# Swapping side chains on a minibinder for Sen15

The target is Sen15, a probable tRNA-splicing endonuclease subunit from *Schizosaccharomyces pombe*. The structures here are computer models, so every effect on binding is a prediction rather than a measurement.

Target sequence: MQHNTFLPNDAVEEQKQNPYYGILRAVETDLRLGQRWCELKVHVLDIDLKTKRPLLSGIPVNGQLKDKLQYVLPLYLQETISIEFLSSVFDSMKKLSLPLVKDARGLSGDEFFLYLGIMCSDSTIVYYKITDGLIKPRQNDEE

Starting 63-residue minibinder: SRAEARRIAREAIRRVRAAGIPELLPAQPEVYLPREFRDLPEAEIPMPIPQFIALLELFRAAL

Predicted structure:
Amino acid sequence: MQHNTFLPNDAVEEQKQNPYYGILRAVETDLRLGQRWCELKVHVLDIDLKTKRPLLSGIPVNGQLKDKLQYVLPLYLQETISIEFLSSVFDSMKKLSLPLVKDARGLSGDEFFLYLGIMCSDSTIVYYKITDGLIKPRQNDEE
Amino acid sequence: SRAEARRIAREAIRRVRAAGIPELLPAQPEVYLPREFRDLPEAEIPMPIPQFIALLELFRAAL
């Protein structure tokens, strides 16, 4: 049976049964209404044959990243994650042939990034940029 | 070297675990995933997100 043929790209088809449905909807709502992203799409990452994670993509309409595709991985604050898990997220994005976003500050020119969208205890979404690889130091990183 | 990378990773994990789970996320909005640690057994160790972010900050300071 060809399940993927009948599912659009935003189809976490059984979204209400997915343990990440709540965080997916919370982050999607914040991006659409709070951050004013457009062209939001949901992708399904197959991390390790047992774990399927939703990944959001969209286009910010304001700011320095205006009109450039970005990715957000929704996470609950209480989740446990590892270096291997995040590496698998990037690998799964490559396996899906998603157009990855290069970090302009990357040392080797092949450093890609995404955002973690983390729901805090007060229900606000905090976004952390995470880059696969090394970047140049920022001025604010000095002490 | 691989041995040095493992020493750095083990010490960073030890320090994060000893500090406990923070109530709030660190204020730094950008972190990076060091490629030198991908193949280490320590890369498989899961931790709560606030600890994980703190771990990545310690890796940045060590590198």

The binder lays a short strand along the target, with Val31 and Leu33 making backbone hydrogen bonds to the stretch from target Lys129 to Gly133. A binder loop follows target Thr80 to Glu84, and the binder's second helix sets Ile49 and Phe52 against a largely hydrophobic surface.

## Arg38 to His

Binder Arg38, in the loop after the strand, hydrogen-bonds to target Ser87 and forms a salt bridge with target Asp132. With histidine there, the variant ranks about the same.

His38 only grazes target Glu84, suggesting that the arginine's polar contacts are dispensable. The start remains the working design.

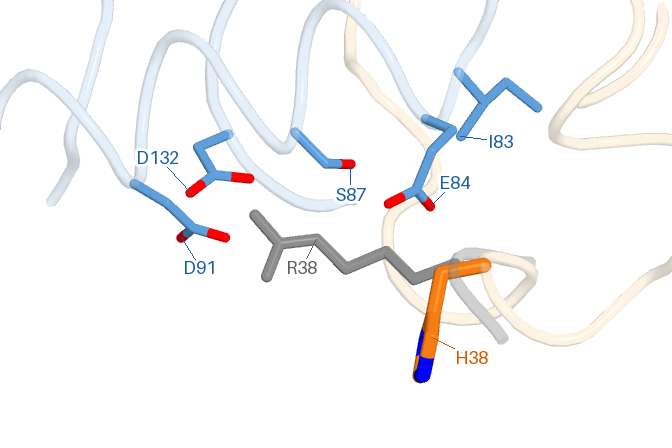
Arg38 to His near target Ser87 and Asp132, with the old side chain gray, the new one orange and target residues blue. Each close-up shows one of several predicted models, with close polar atoms joined by dashes; the discussion ignores those that don't recur across predictions.

## Phe37 to Tyr, Arg38 to Tyr and Glu44 to Ala

In the same loop, Phe37 brushes target Ile83, Arg38 meets target Ser87 and Asp132, and Glu44 lies against the like-charged target Glu84. Swapping all three leaves predicted binding essentially unchanged.

Tyr38 rests against target Ile83 and Ser87 and hydrogen-bonds to target Asp132, while Ala44 removes the charge clash. Two backbone bonds lost along the binder strand may offset these gains.

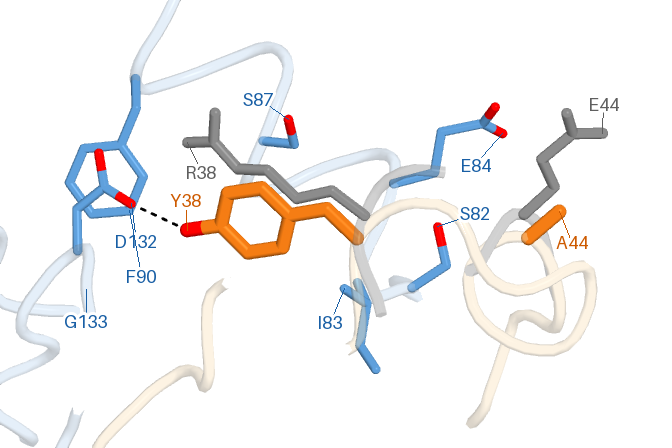
Arg38 to Tyr and Glu44 to Ala beside target Ile83, Glu84, Ser87 and Asp132.

## Tyr32 to Ser, Pro48 to Lys and Phe52 to Met

The strand's Tyr32 touches target Thr131 and Leu134, the loop's Pro48 touches target Thr80, and the helix's Phe52 covers target Ile81, Ser82, Ile83 and Leu86. This variant ranks far higher and becomes the working design.

Ser32 and Lys48 hydrogen-bond to the target backbone at Gly133 and Gln78, respectively, and Met52 keeps most of the ring's contacts. The new bonds and the more flexible side chain could each help, but this variant cannot separate them.

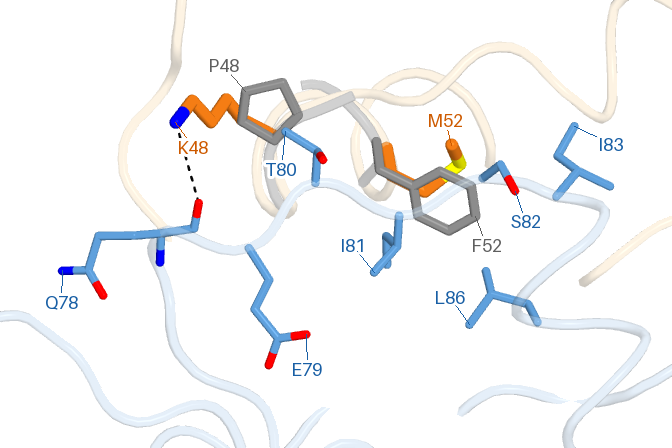
Phe52 to Met and Pro48 to Lys along target Gln78 to Ile83 and Leu86.

## Leu25 to Asp

Leu25, in the binder loop before the strand, hydrogen-bonds through its backbone to target Tyr128. Predicted binding is stronger with aspartate, and the swap is kept.

Asp25 hardly meets that tyrosine, so its own contacts do not explain the gain. The effect may be indirect: binder Pro34 now reaches target Leu134, and binder Leu56 reaches target Ile83.

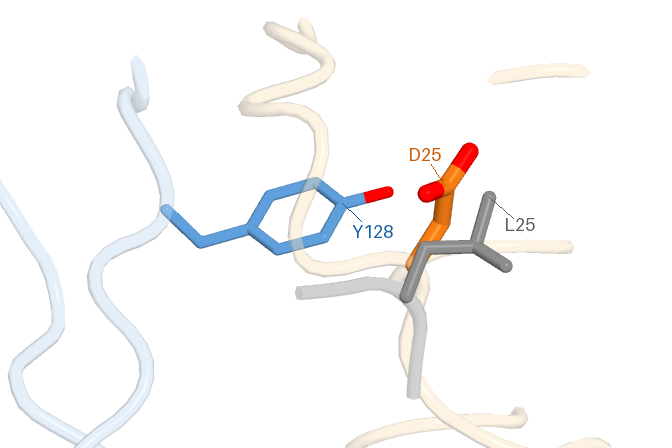
Leu25 to Asp next to target Tyr128.

## Pro34 to Leu

Binder Pro34 sits just past the strand, against target Leu134. The leucine variant ranks far lower.

The binder can no longer be placed reliably, so its new contacts are unknown. Proline restricts the backbone, and it may hold the end of the strand in a shape that suits the target.

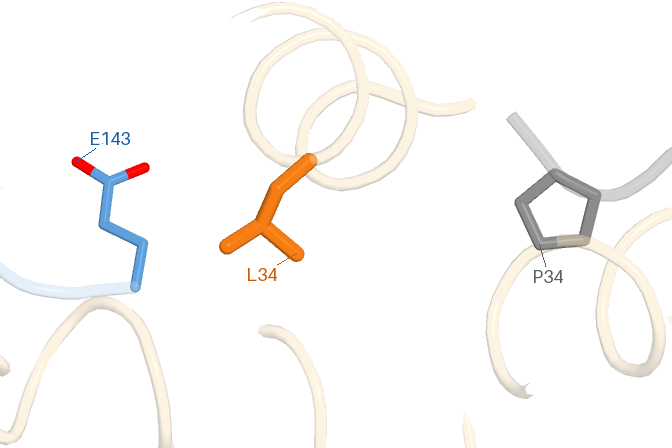
Pro34 to Leu, with the previous binder overlaid on the new pose and target Glu143 drawn.

## Glu30 to Tyr, Arg35 to Asn and Ile49 to Asn

The strand's Glu30 forms salt bridges with target Arg105 and Lys129, as the loop's Arg35 does with target Asp110 and Asp132. The helix's Ile49 nestles among target Leu75, Leu77, Ile81 and Ile118. Together, the swaps make predicted binding far weaker.

No trustworthy arrangement emerges. Removing two complementary charges and putting a polar group at a hydrophobic patch could all hurt, though no single swap can be blamed.

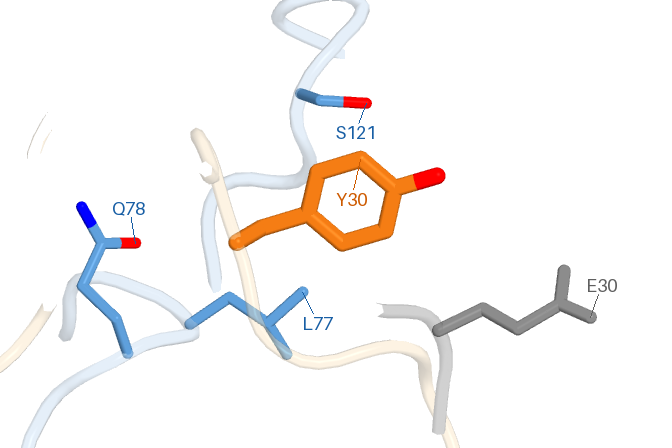
Glu30 to Tyr, with the previous binder overlaid on the new pose and target Leu77, Gln78 and Ser121 drawn.

## Glu57 to Trp

Glu57, on the binder's second helix, only skims target Tyr128. Tryptophan makes little difference to the ranking.

The large ring merely brushes target Asp141, apparently finding no pocket to fill.

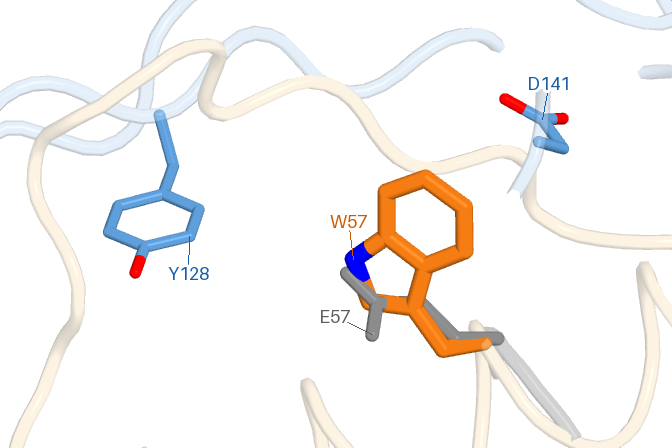
Glu57 to Trp with target Tyr128 and Asp141.

## Ser32 to His

On the binder strand, Ser32 hydrogen-bonds to the backbone of target Gly133 and touches target Leu134. Predicted binding holds steady with histidine.

His32 leans on target Ile135 instead, perhaps trading one modest contact for another. Serine stays.

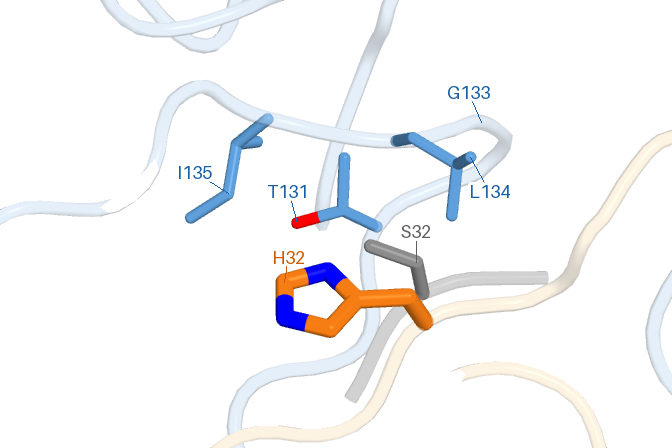
Ser32 to His beside target Thr131, Gly133, Leu134 and Ile135.

## Met52 to Phe

Binder Met52 now covers target Ile81, Ser82, Ile83 and Leu86. Restoring the original phenylalanine weakens predicted binding.

The ring touches the same residues, so the difference may lie in fit, with flexible methionine following this surface more easily. That suggests Met52 contributed to the earlier triple swap.

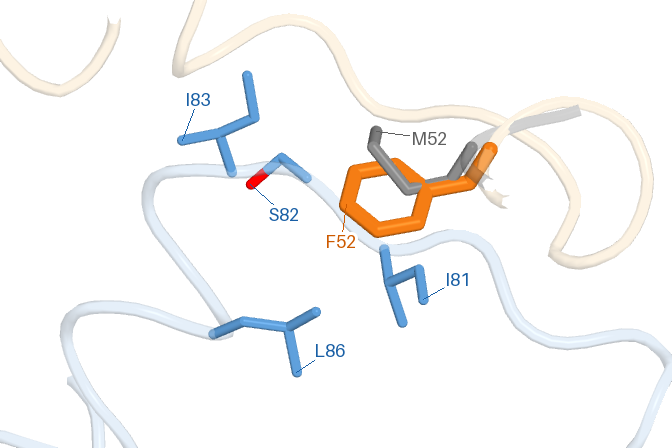
Met52 to Phe against target Ile81, Ser82, Ile83 and Leu86.

## Glu44 to Arg

Glu44, in the binder loop, still sits near the negative target Glu84. Reversing its charge leaves the ranking about where it was.

Arg44 lies against that glutamate without forming a salt bridge. The original repulsion probably costs little.

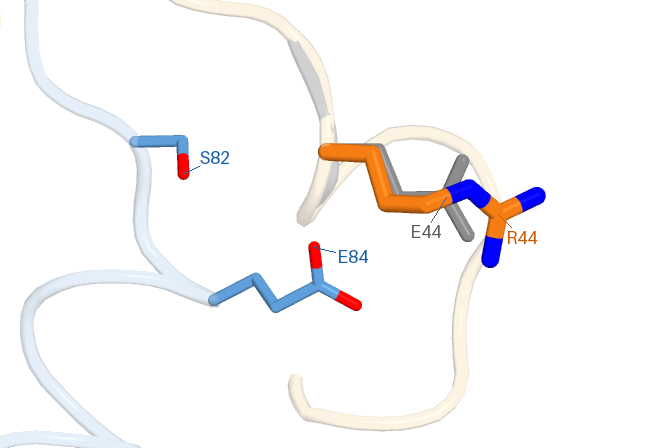
Glu44 to Arg near target Ser82 and Glu84.

## Glu44 to Gly

This swap removes the binder side chain facing target Glu84 altogether. Predicted binding is again about the same.

Gly44 makes only glancing contact with target Ser82 and Glu84, which fits a position that contributes little by itself.

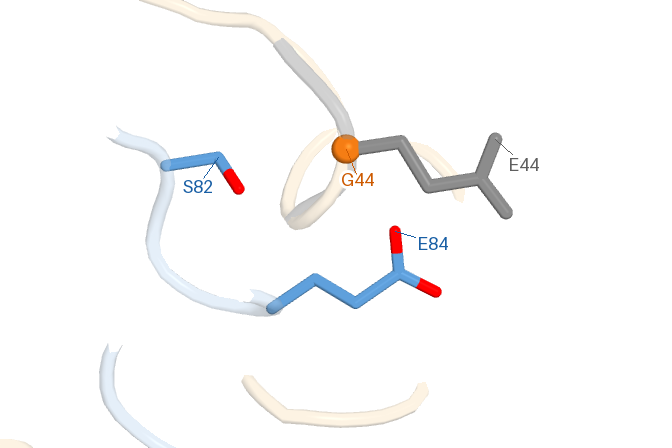
Glu44 to Gly near target Ser82 and Glu84.

## Glu44 to Gly and Glu57 to Arg

Two binder glutamates change together: Glu44 near target Glu84, and Glu57 at the edge of target Tyr128. The variant ranks slightly higher and becomes the working design.

Neither new residue does more than graze the target, although binder Leu33 gains contact with target Ile130. Since Gly44 alone made no clear difference, the small gain may come from Arg57 or from the combination.

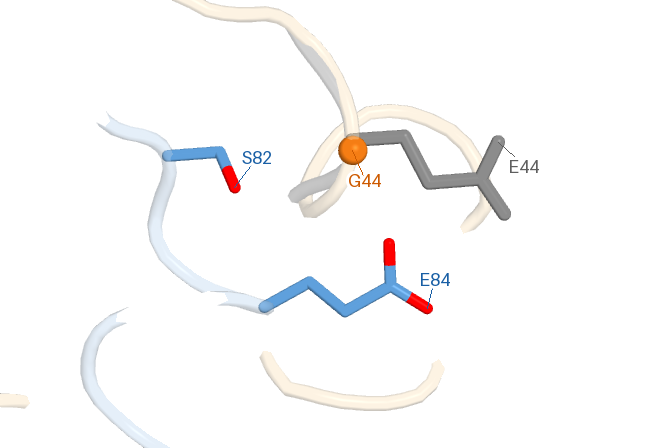
The Glu44 to Gly swap of this pair, with target Ser82 and Glu84.

## Phe59 to Leu

Phe59, late in the binder's second helix, rests on target Ile83. Leucine strengthens predicted binding and is carried forward.

Leu59 scarcely reaches that isoleucine, but binder Met52 gains contact with target Leu86, and binder Arg60 with target Leu134. The smaller side chain may let its neighbors settle closer.

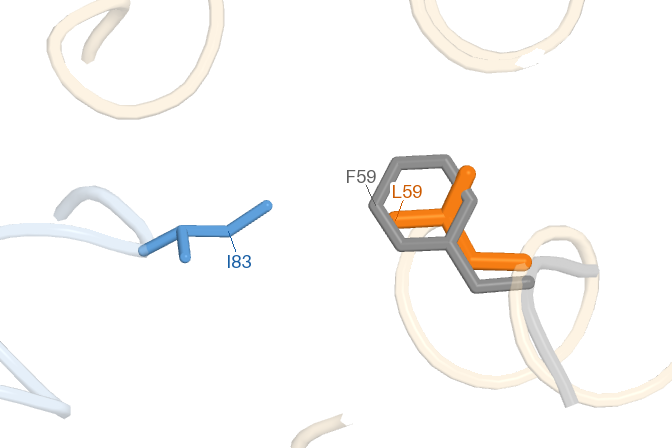
Phe59 to Leu beside target Ile83.

## Leu33 to Asn and Ile49 to Leu

The strand's Leu33 fits against target Leu86, Phe90 and Ile130, while the helix's Ile49 occupies the patch around target Leu77. The pair of swaps ranks about level with the working design and is not kept.

Asn33 preserves the backbone bonds and adds a hydrogen bond to target Ser87, possibly offsetting lost packing. Leu49, still hydrophobic, covers the same patch as isoleucine.

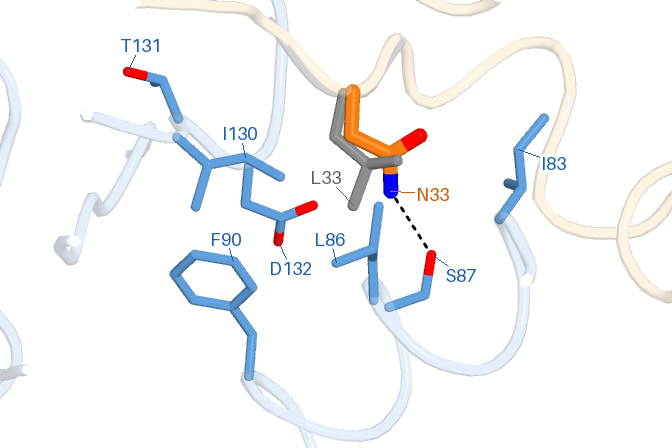
Leu33 to Asn among target Leu86, Ser87, Phe90 and Ile130.

## Arg38 to Leu

The binder loop's Arg38 now forms a salt bridge with target Asp91. With leucine, predicted binding shows no clear change, so arginine stays.

Leu38 rests against target Ser87. As with histidine and tyrosine, the result suggests that this position needs no positive charge.

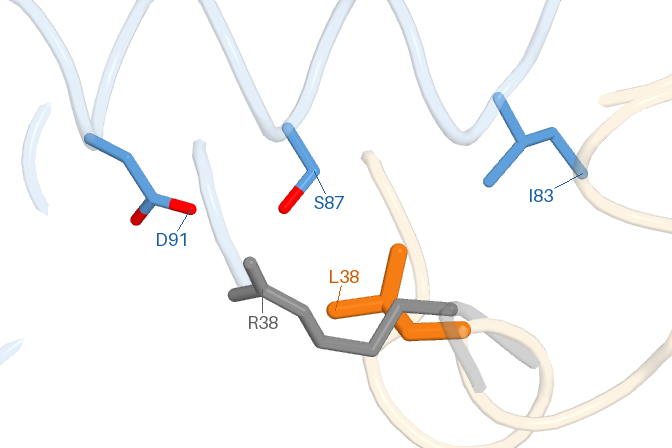
Arg38 to Leu near target Ile83, Ser87 and Asp91.

## The final design

The best design is the Phe59 to Leu variant, which also carries Asp25, Ser32, Gly44, Lys48, Met52 and Arg57. It ranks far higher than the start, and its interface is modeled with confidence.

Final sequence: SRAEARRIAREAIRRVRAAGIPELDPAQPEVSLPREFRDLPEAGIPMKIPQMIALLRLLRAAL

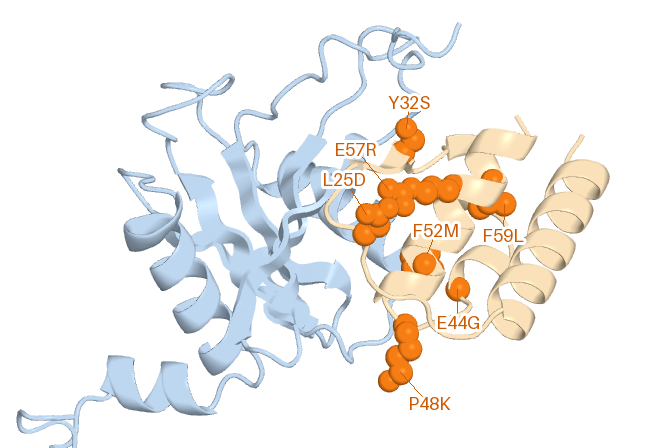
The final complex, with the target pale blue, the binder pale orange and side chains that differ from the start as orange spheres.

## What Sen15 wants from a binder

The predictions favor a binder strand whose backbone, at positions 31 and 33, pairs with target Lys129 to Gly133, followed by proline at 34. On the second helix, they favor a branched hydrophobic residue at 49, methionine over phenylalanine at 52, and leucine over phenylalanine at 59. Aspartate is preferred to leucine at 25.

Binder Glu30 and Arg35 complement the target's charges, and binder Lys48 reaches its backbone, though none was tested alone. Binder positions 32, 38, 44 and 57 tolerate varied side chains.

The models argue against leucine at 34, and against removing the charges at 30 and 35 together with the hydrophobic side chain at 49.